# Side-chain swaps in a minibinder against a bacterial phosphohistidine phosphatase

Target phosphohistidine phosphatase: MDLNLFLIRHAKSSWSNPNLSDFDRPLNKRGISNAPLMGQRIRKYGLHLEKIITSPAERAKETSKLIAKEINYEPQGIDLESDLYHASREVFIKILSKQQNKTVAMVGHNPGMQGFSFWLSSEPIINFPTCGVIHIYFSLDNWTQISKNSGKVIRFEYPRMFT

Starting 72-residue minibinder: MEEFIQALRQAKNKDEILAPISEMIREYKPDGPEGRIMAQFIFNSFIDDFEDDQPPELVASIRSDFDAMLNA

Co-folded model of the target and the binder:
Amino acid sequence: MDLNLFLIRHAKSSWSNPNLSDFDRPLNKRGISNAPLMGQRIRKYGLHLEKIITSPAERAKETSKLIAKEINYEPQGIDLESDLYHASREVFIKILSKQQNKTVAMVGHNPGMQGFSFWLSSEPIINFPTCGVIHIYFSLDNWTQISKNSGKVIRFEYPRMFT
Amino acid sequence: MEEFIQALRQAKNKDEILAPISEMIREYKPDGPEGRIMAQFIFNSFIDDFEDDQPPELVASIRSDFDAMLNA
């Protein structure tokens, strides 16, 4: 079986309004331009994203919607998962283990997301910038079988590579 | 993590930015090489997202002071 995971860190967010909570911080101007750019990259990979699961934090939700548009994924089909808001590695494992789709994207936050990618891969990513996309492949039958070093990083791309 | 982010959102100057960073280093650095790696991950994640709203010279100064504190 071929399982594919896309780990996507939210795009650059705005720190300019101190009256907003962390949950409500929106994307900044660069984030708004970077998310569609990375969506176009994902479309070129030639894989059909069957499920997008995102932290409901504004910056992650906006990133997910902008990417979904570029890959022709229905935005109403995006799963908002409150547990992904600043999730630990263990929470990422729990959420992914419940998935039925073979090609899944998860949109969230560091340091937990970077820690999750490090746990999954035999070739760990040391620096995971905003709107970075890590594509991890698994030769497994289903997501309940994920374990330490069970995945292989196929690609790691981020906005500064293309700007 | 939430206390760290909240402190940074309320910071009005470099010293108030560095204070929570210093506390985070004090928490992780005693764990040896793994602790230093974690402190670096947390700092990189913050500064990458924060830098667009700041003067470049302030960001450079914060990066330099972080490196000095981590390696002290």

The site comprised the target loop around Lys12 and Trp15, the nearby Arg9, Arg25 and Arg30, and a patch around Asn110 and Pro111. The binder faced it mainly with helix 3, supported by helix 1. All structures and binding effects here are computed predictions, not experimental results. Each variant was built from and compared with the running best, initially the starting design. All swaps were in the binder.

## Helix 3 along the site

F50Y replaced a phenylalanine that packed against target Trp15. The swap was predicted to be helpful and was carried forward. Tyr50 kept that contact, while binder Arg9 left Trp15 and hydrogen-bonded to target His86. Tyrosine preserves the aromatic ring and adds a polar tip, but the hydroxyl found no target partner to explain the gain.

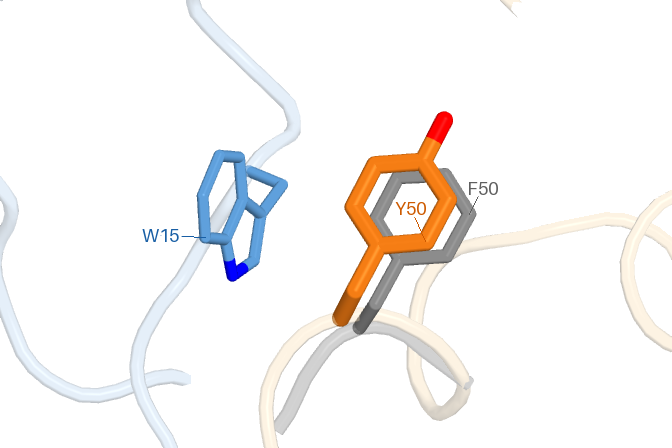
F50Y beside target Trp15, with the old side chain in gray, the new one in orange and target residues in blue. Dashes in these pictures mark polar contacts in a single prediction; the discussion ignores those that don't recur across predictions.

S45E changed a serine that hydrogen-bonded to target Asn110 and, through its backbone, to target Arg9. This was predicted to be very harmful. The variant had no reliable binding pose, possibly because glutamate was too long for the space beside Asn110.

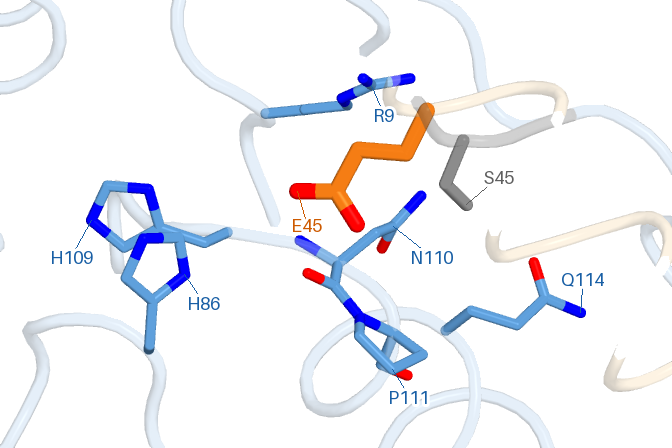
S45E among target Arg9, Asn110, Pro111 and Gln114.

In I21L+F41I+I42V, only Phe41 had been in steady contact with the target, at Pro111 and Gln114. The combination was predicted to be helpful and became the running best. Ile41 merely grazed the same two residues, Val42 brushed Pro111, and Leu21 in helix 2 still had no steady contact. Smaller side chains may have seated helix 3 better, though no single swap could be credited.

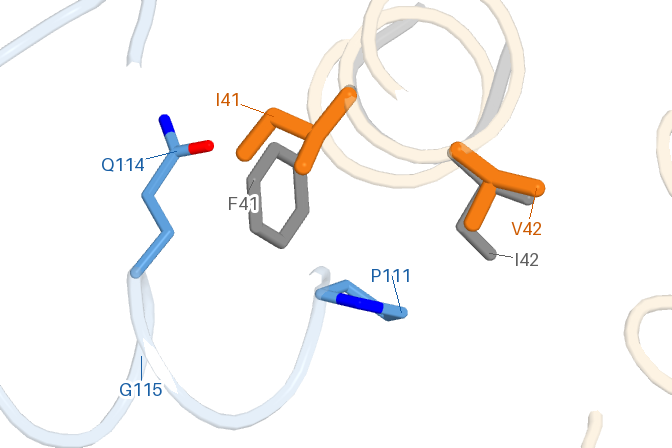
F41I and I42V near target Pro111, Gln114 and Gly115.

D48L removed an aspartate that formed salt bridges with target Arg9 and Lys12, hydrogen-bonded to Thr130 and packed on Pro129. It was predicted to be strongly harmful, and no dependable pose emerged. Leucine can neither pair with positive charges nor accept side-chain hydrogen bonds, which probably left this polar pocket unsatisfied.

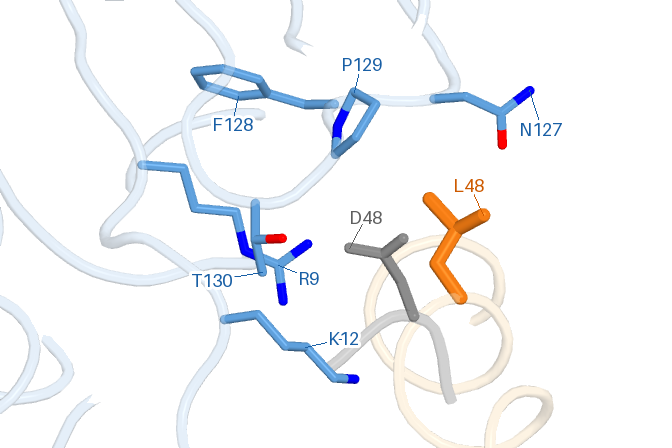
D48L with target Arg9, Lys12, Pro129 and Thr130.

## Around target Trp15 and Asp22

A11Y enlarged a loop alanine that lay just within reach of target Trp15. The prediction was a very harmful effect. Tyr11 made equally marginal contact, so the interface did not explain the loss; the large ring may have disturbed the binder's own loop.

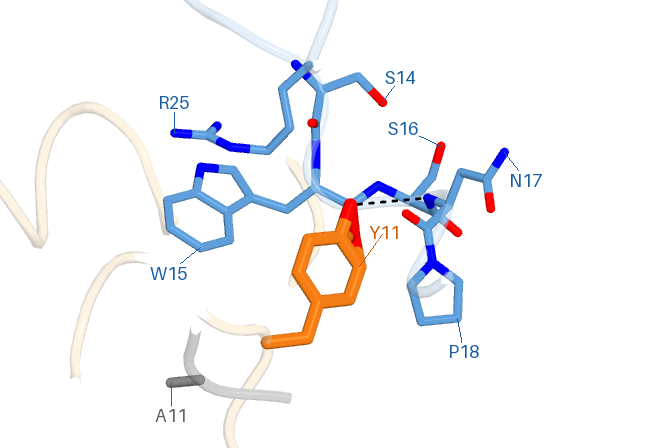
A11Y near target Trp15, Asn17 and Pro18.

R9E reversed the charge of a helix 1 arginine that packed on target Asp22 and His86 and hydrogen-bonded to the latter. The swap was predicted to be harmless, with no clear gain, and was not kept. Glu9 retained those contacts despite bringing a like charge close to Asp22. Positive charge was apparently dispensable at this position.

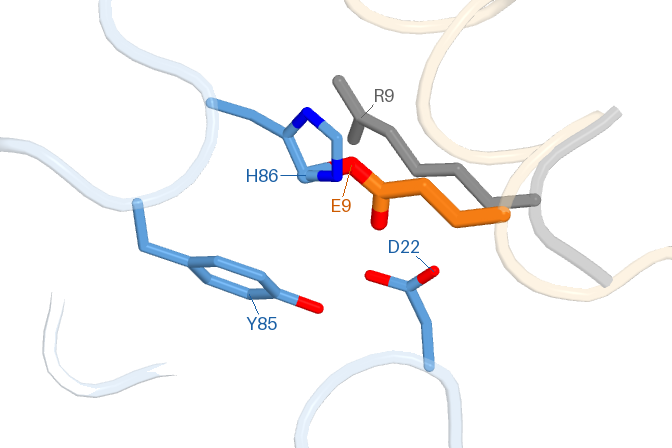
R9E facing target Asp22, Tyr85 and His86.

D49S shortened a helix 3 aspartate that hydrogen-bonded to target Ser13 and Trp15, formed a salt bridge with Arg25 and rested on Thr130. Serine was predicted to be severely harmful here, leaving the pose uncertain. Its neutral hydroxyl probably lacked both the reach and the charge to serve so many partners.

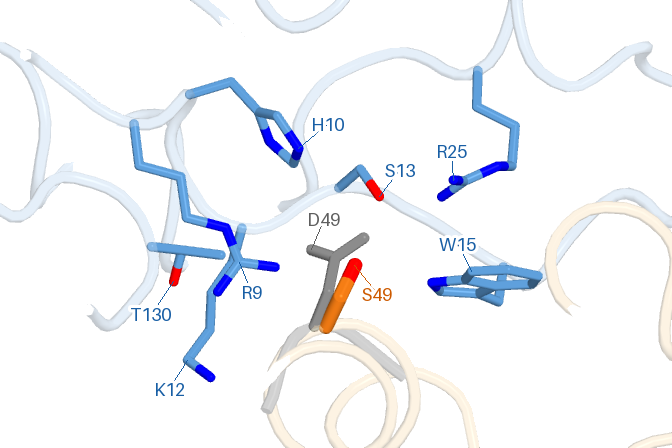
D49S, superposed on the earlier design's pose, with target Ser13, Trp15, Arg25 and Thr130.

L8Q placed a polar side chain in helix 1, where leucine only skimmed target Trp15. This was predicted to be highly harmful. Gln8 made the same faint contact, so the cause may have lain within the binder, where leucine could have supported hydrophobic packing between helices.

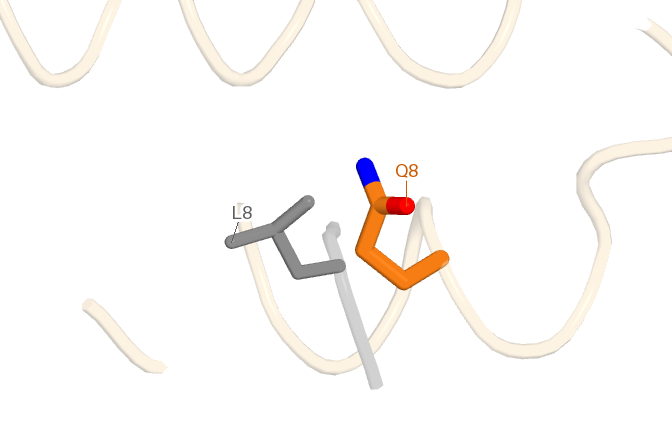
L8Q in the binder, with no target residue close enough to be drawn.

Y50L exchanged the ring lying against target Trp15 for an aliphatic side chain. The effect was predicted to be very harmful. Leu50 made no steady target contact and the pose shifted: binder Ser45 lost its hydrogen bonds, while binder Glu34 reached target Phe118 and Lys148. Since both phenylalanine and tyrosine had held Trp15, the contact seemed to need an aromatic ring, beyond hydrophobicity alone.

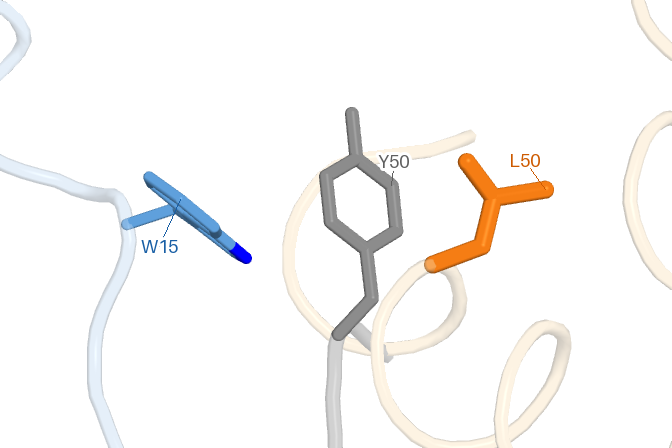
Y50L beside target Trp15.

## The patch around target Asn110 and Pro111

I5Y altered a helix 1 isoleucine that packed on target Pro111. Tyrosine was predicted to be helpful and joined the running best. It kept Pro111, added packing on target His86 and hydrogen-bonded to target Arg9, while binder Arg9 gained a salt bridge with target Asp22. A long ring with a polar end appeared to suit this mixed surface.

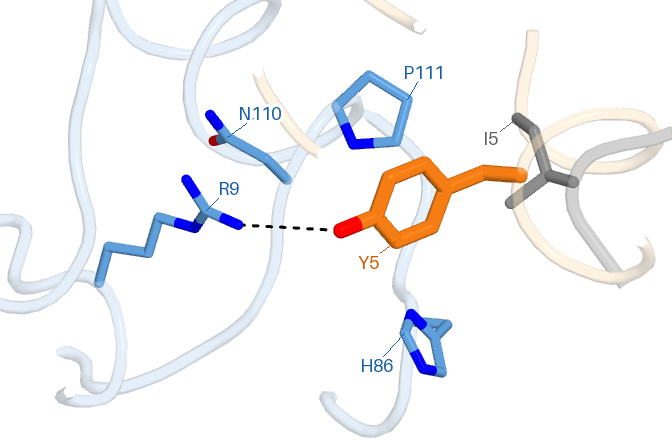
I5Y among target Arg9, His86, Asn110 and Pro111.

I41M+Y50F+P56D changed residues touching target Gln114 and Trp15, respectively, plus a helix 4 proline with no steady target contact. Together they were predicted to be harmful. Met41 and Phe50 kept their predecessors' partners and Asp56 found none, but binder Tyr5 lost target His86. Undoing the earlier F50Y swap may have contributed, although the three effects could not be separated.

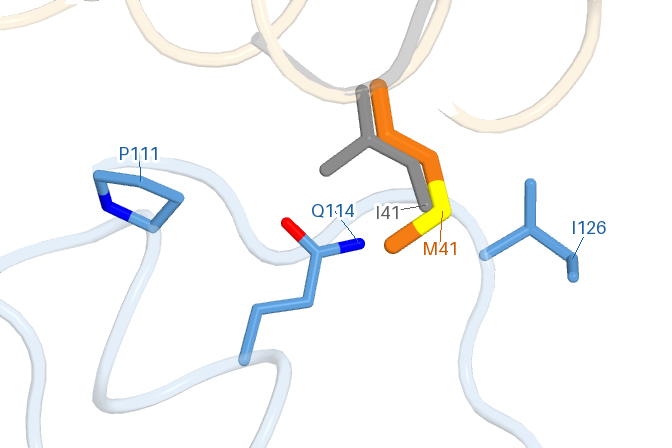
I41M near target Pro111, Gln114 and Ile126.

Y5L+I41L+S45D involved Tyr5, which met target Arg9, His86 and Pro111; Ile41, on target Gln114; and Ser45, bonded to target Arg9 and Asn110. The set was predicted to be harmless, leaving the running best in place. Leu5 kept only Pro111, and Leu41 grazed target Ile126. Asp45 preserved the serine's hydrogen bonds and added a salt bridge with target Arg9, perhaps offsetting the losses. Unlike glutamate, the shorter acid evidently fitted, at least in this combination.

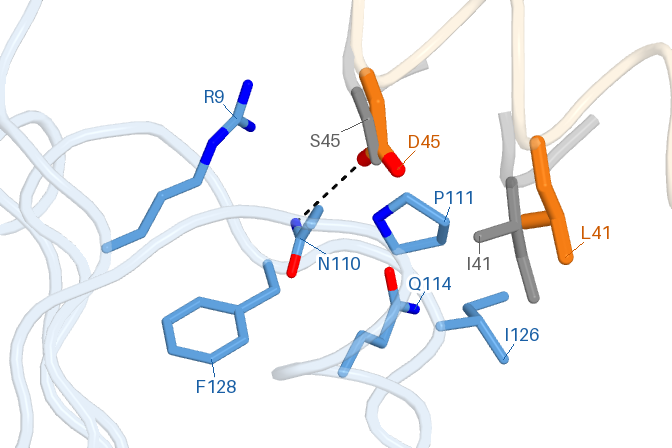
S45D and I41L with target Arg9, Asn110, Gln114 and Ile126.

S45F put a ring in place of the hydroxyl that bonded to target Asn110. This swap was predicted to be strongly harmful. Phe45 packed on target Asn110, Pro111 and Gln114 and kept the backbone bond to target Arg9, but lost the hydrogen bond to Asn110. The wider contact did not compensate, consistent with a position suited to short, polar side chains.

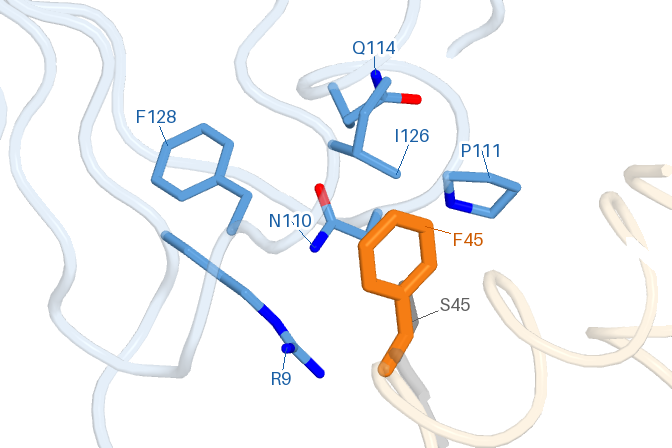
S45F among target Arg9, Asn110, Pro111 and Gln114.

## The Lys12 to Trp15 loop and its neighbors

F46Y+D48V+Y50N changed two rings that packed on target Trp15, along with the aspartate paired with target Arg9 and Lys12. The variant was predicted to be harmful. Neither Tyr46 nor Asn50 held a steady target contact, and Val48 kept only a backbone hydrogen bond to Lys12. Any of these losses could have mattered. The contacts did not explain why the penalty was milder than for D48L or Y50L alone.

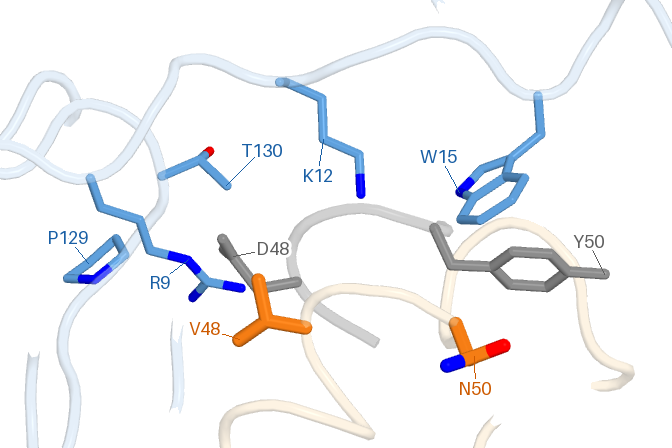
D48V and Y50N with target Arg9, Lys12, Trp15 and Thr130.

In M1K+L8I+D52E, Met1 had packed on target Pro111 and Leu8 had brushed Trp15, while Asp52 had touched target Lys12, hydrogen-bonded to Asn28 and formed a salt bridge with Arg30. The combination was predicted to be severely harmful and gave no trustworthy pose. Glutamate may have overshot the aspartate's partners, or β-branched Ile8 may have unsettled helix 1; Lys1 could not be excluded either.

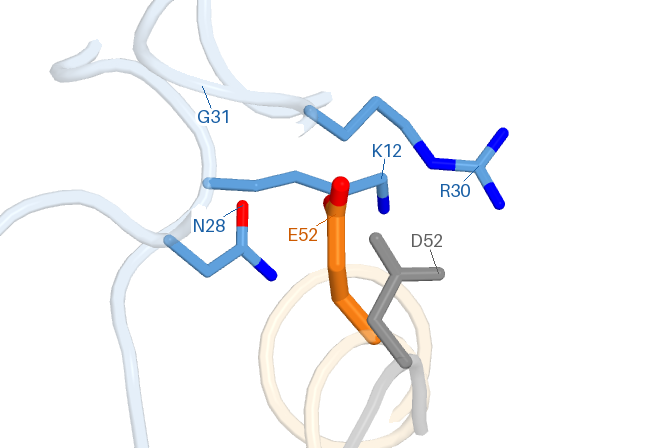
D52E, superposed on the earlier design's pose, near target Lys12, Asn28 and Arg30.

F46V reduced a helix 3 phenylalanine that lay against target Trp15. Predicted binding suffered greatly, marking the swap as very harmful. Val46 had no steady target contact, and the binder shifted, again bringing its Glu34 to target Phe118 and Lys148. Valine was probably too short to hold Trp15. Tyrosine had also lost this contact, albeit alongside other swaps, so the fit may be specific to phenylalanine.

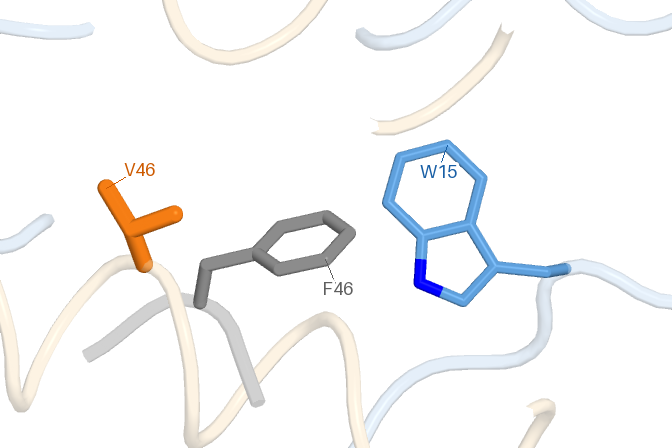
F46V beside target Trp15.

D48Y introduced an aromatic ring where aspartate engaged target Arg9, Lys12, Pro129 and Thr130. It was predicted to be highly harmful. Tyr48 packed on target Asn127 and Pro129, but the salt bridges and hydrogen bonds disappeared and the pose moved. Leucine, valine and tyrosine all lack the carboxylate, making its loss the likeliest common cause.

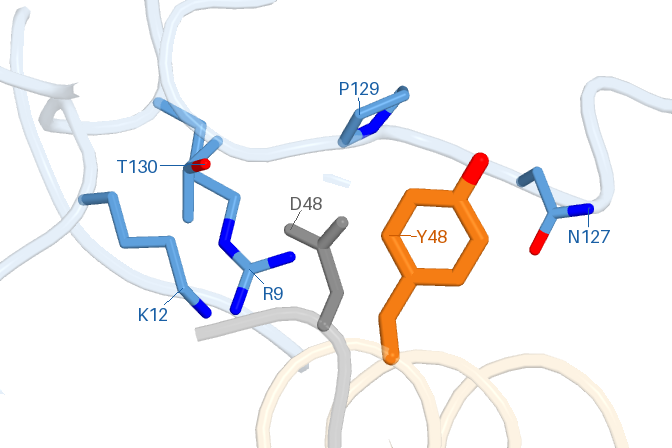
D48Y with target Arg9, Lys12, Asn127, Pro129 and Thr130.

R9P replaced the binder arginine that formed a salt bridge with target Asp22 and hydrogen-bonded to His86. Proline was predicted to be helpful and was carried forward. Pro9 packed on target Trp15, Asp22 and Arg25. Nearby, binder Leu8 settled against Trp15, and binder Gln6 and Gln10 hydrogen-bonded to target Tyr85 and the Leu20 backbone, respectively, although binder Tyr5 left Pro111. Proline often disrupts helices, but here its compact ring may have let helix 1 nestle against the loop. As with R9E, the positive charge appeared unnecessary.

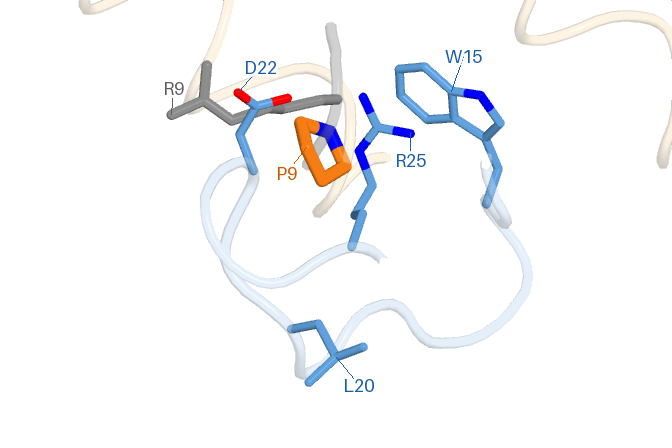
R9P, with the old binder superposed on the new pose, near target Trp15, Leu20, Asp22 and Arg25.

## The assembled interface

The best design overall carried I5Y+R9P+I21L+F41I+I42V+F50Y. It was predicted to bind far better than the starting design, with a confidently modelled interface.

Its sequence: MEEFYQALPQAKNKDEILAPLSEMIREYKPDGPEGRIMAQIVFNSFIDDYEDDQPPELVASIRSDFDAMLNA

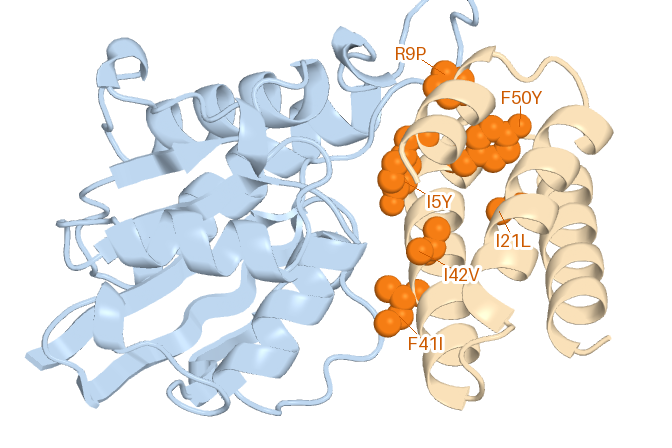
The whole final complex, with the target in pale blue, the binder in pale orange and side chains that differ from the start as orange spheres.

For this target, the predictions favored a row of aspartates on binder helix 3: Asp48 for target Arg9 and Lys12, Asp49 for target Ser13, Trp15 and Arg25, and Asp52 for target Asn28 and Arg30, although Asp52 was never varied alone. They also favored aromatic packing on target Trp15 by binder Phe46 and Tyr50, supported by Leu8 and a compact Pro9. Binder position 45 suited a short polar residue able to bond to target Asn110, and position 5 suited tyrosine against target His86. Modest hydrophobic side chains at binder positions 41 and 42 covered target Pro111, though they were tested only in combinations.

The predictions argued against neutralizing binder Asp48 or Asp49, replacing the rings at 46 and 50 with aliphatic side chains, and placing long or bulky residues at 45. They also disfavored glutamine at 8 and tyrosine at 11, positions where slight target contact did not imply freedom to change.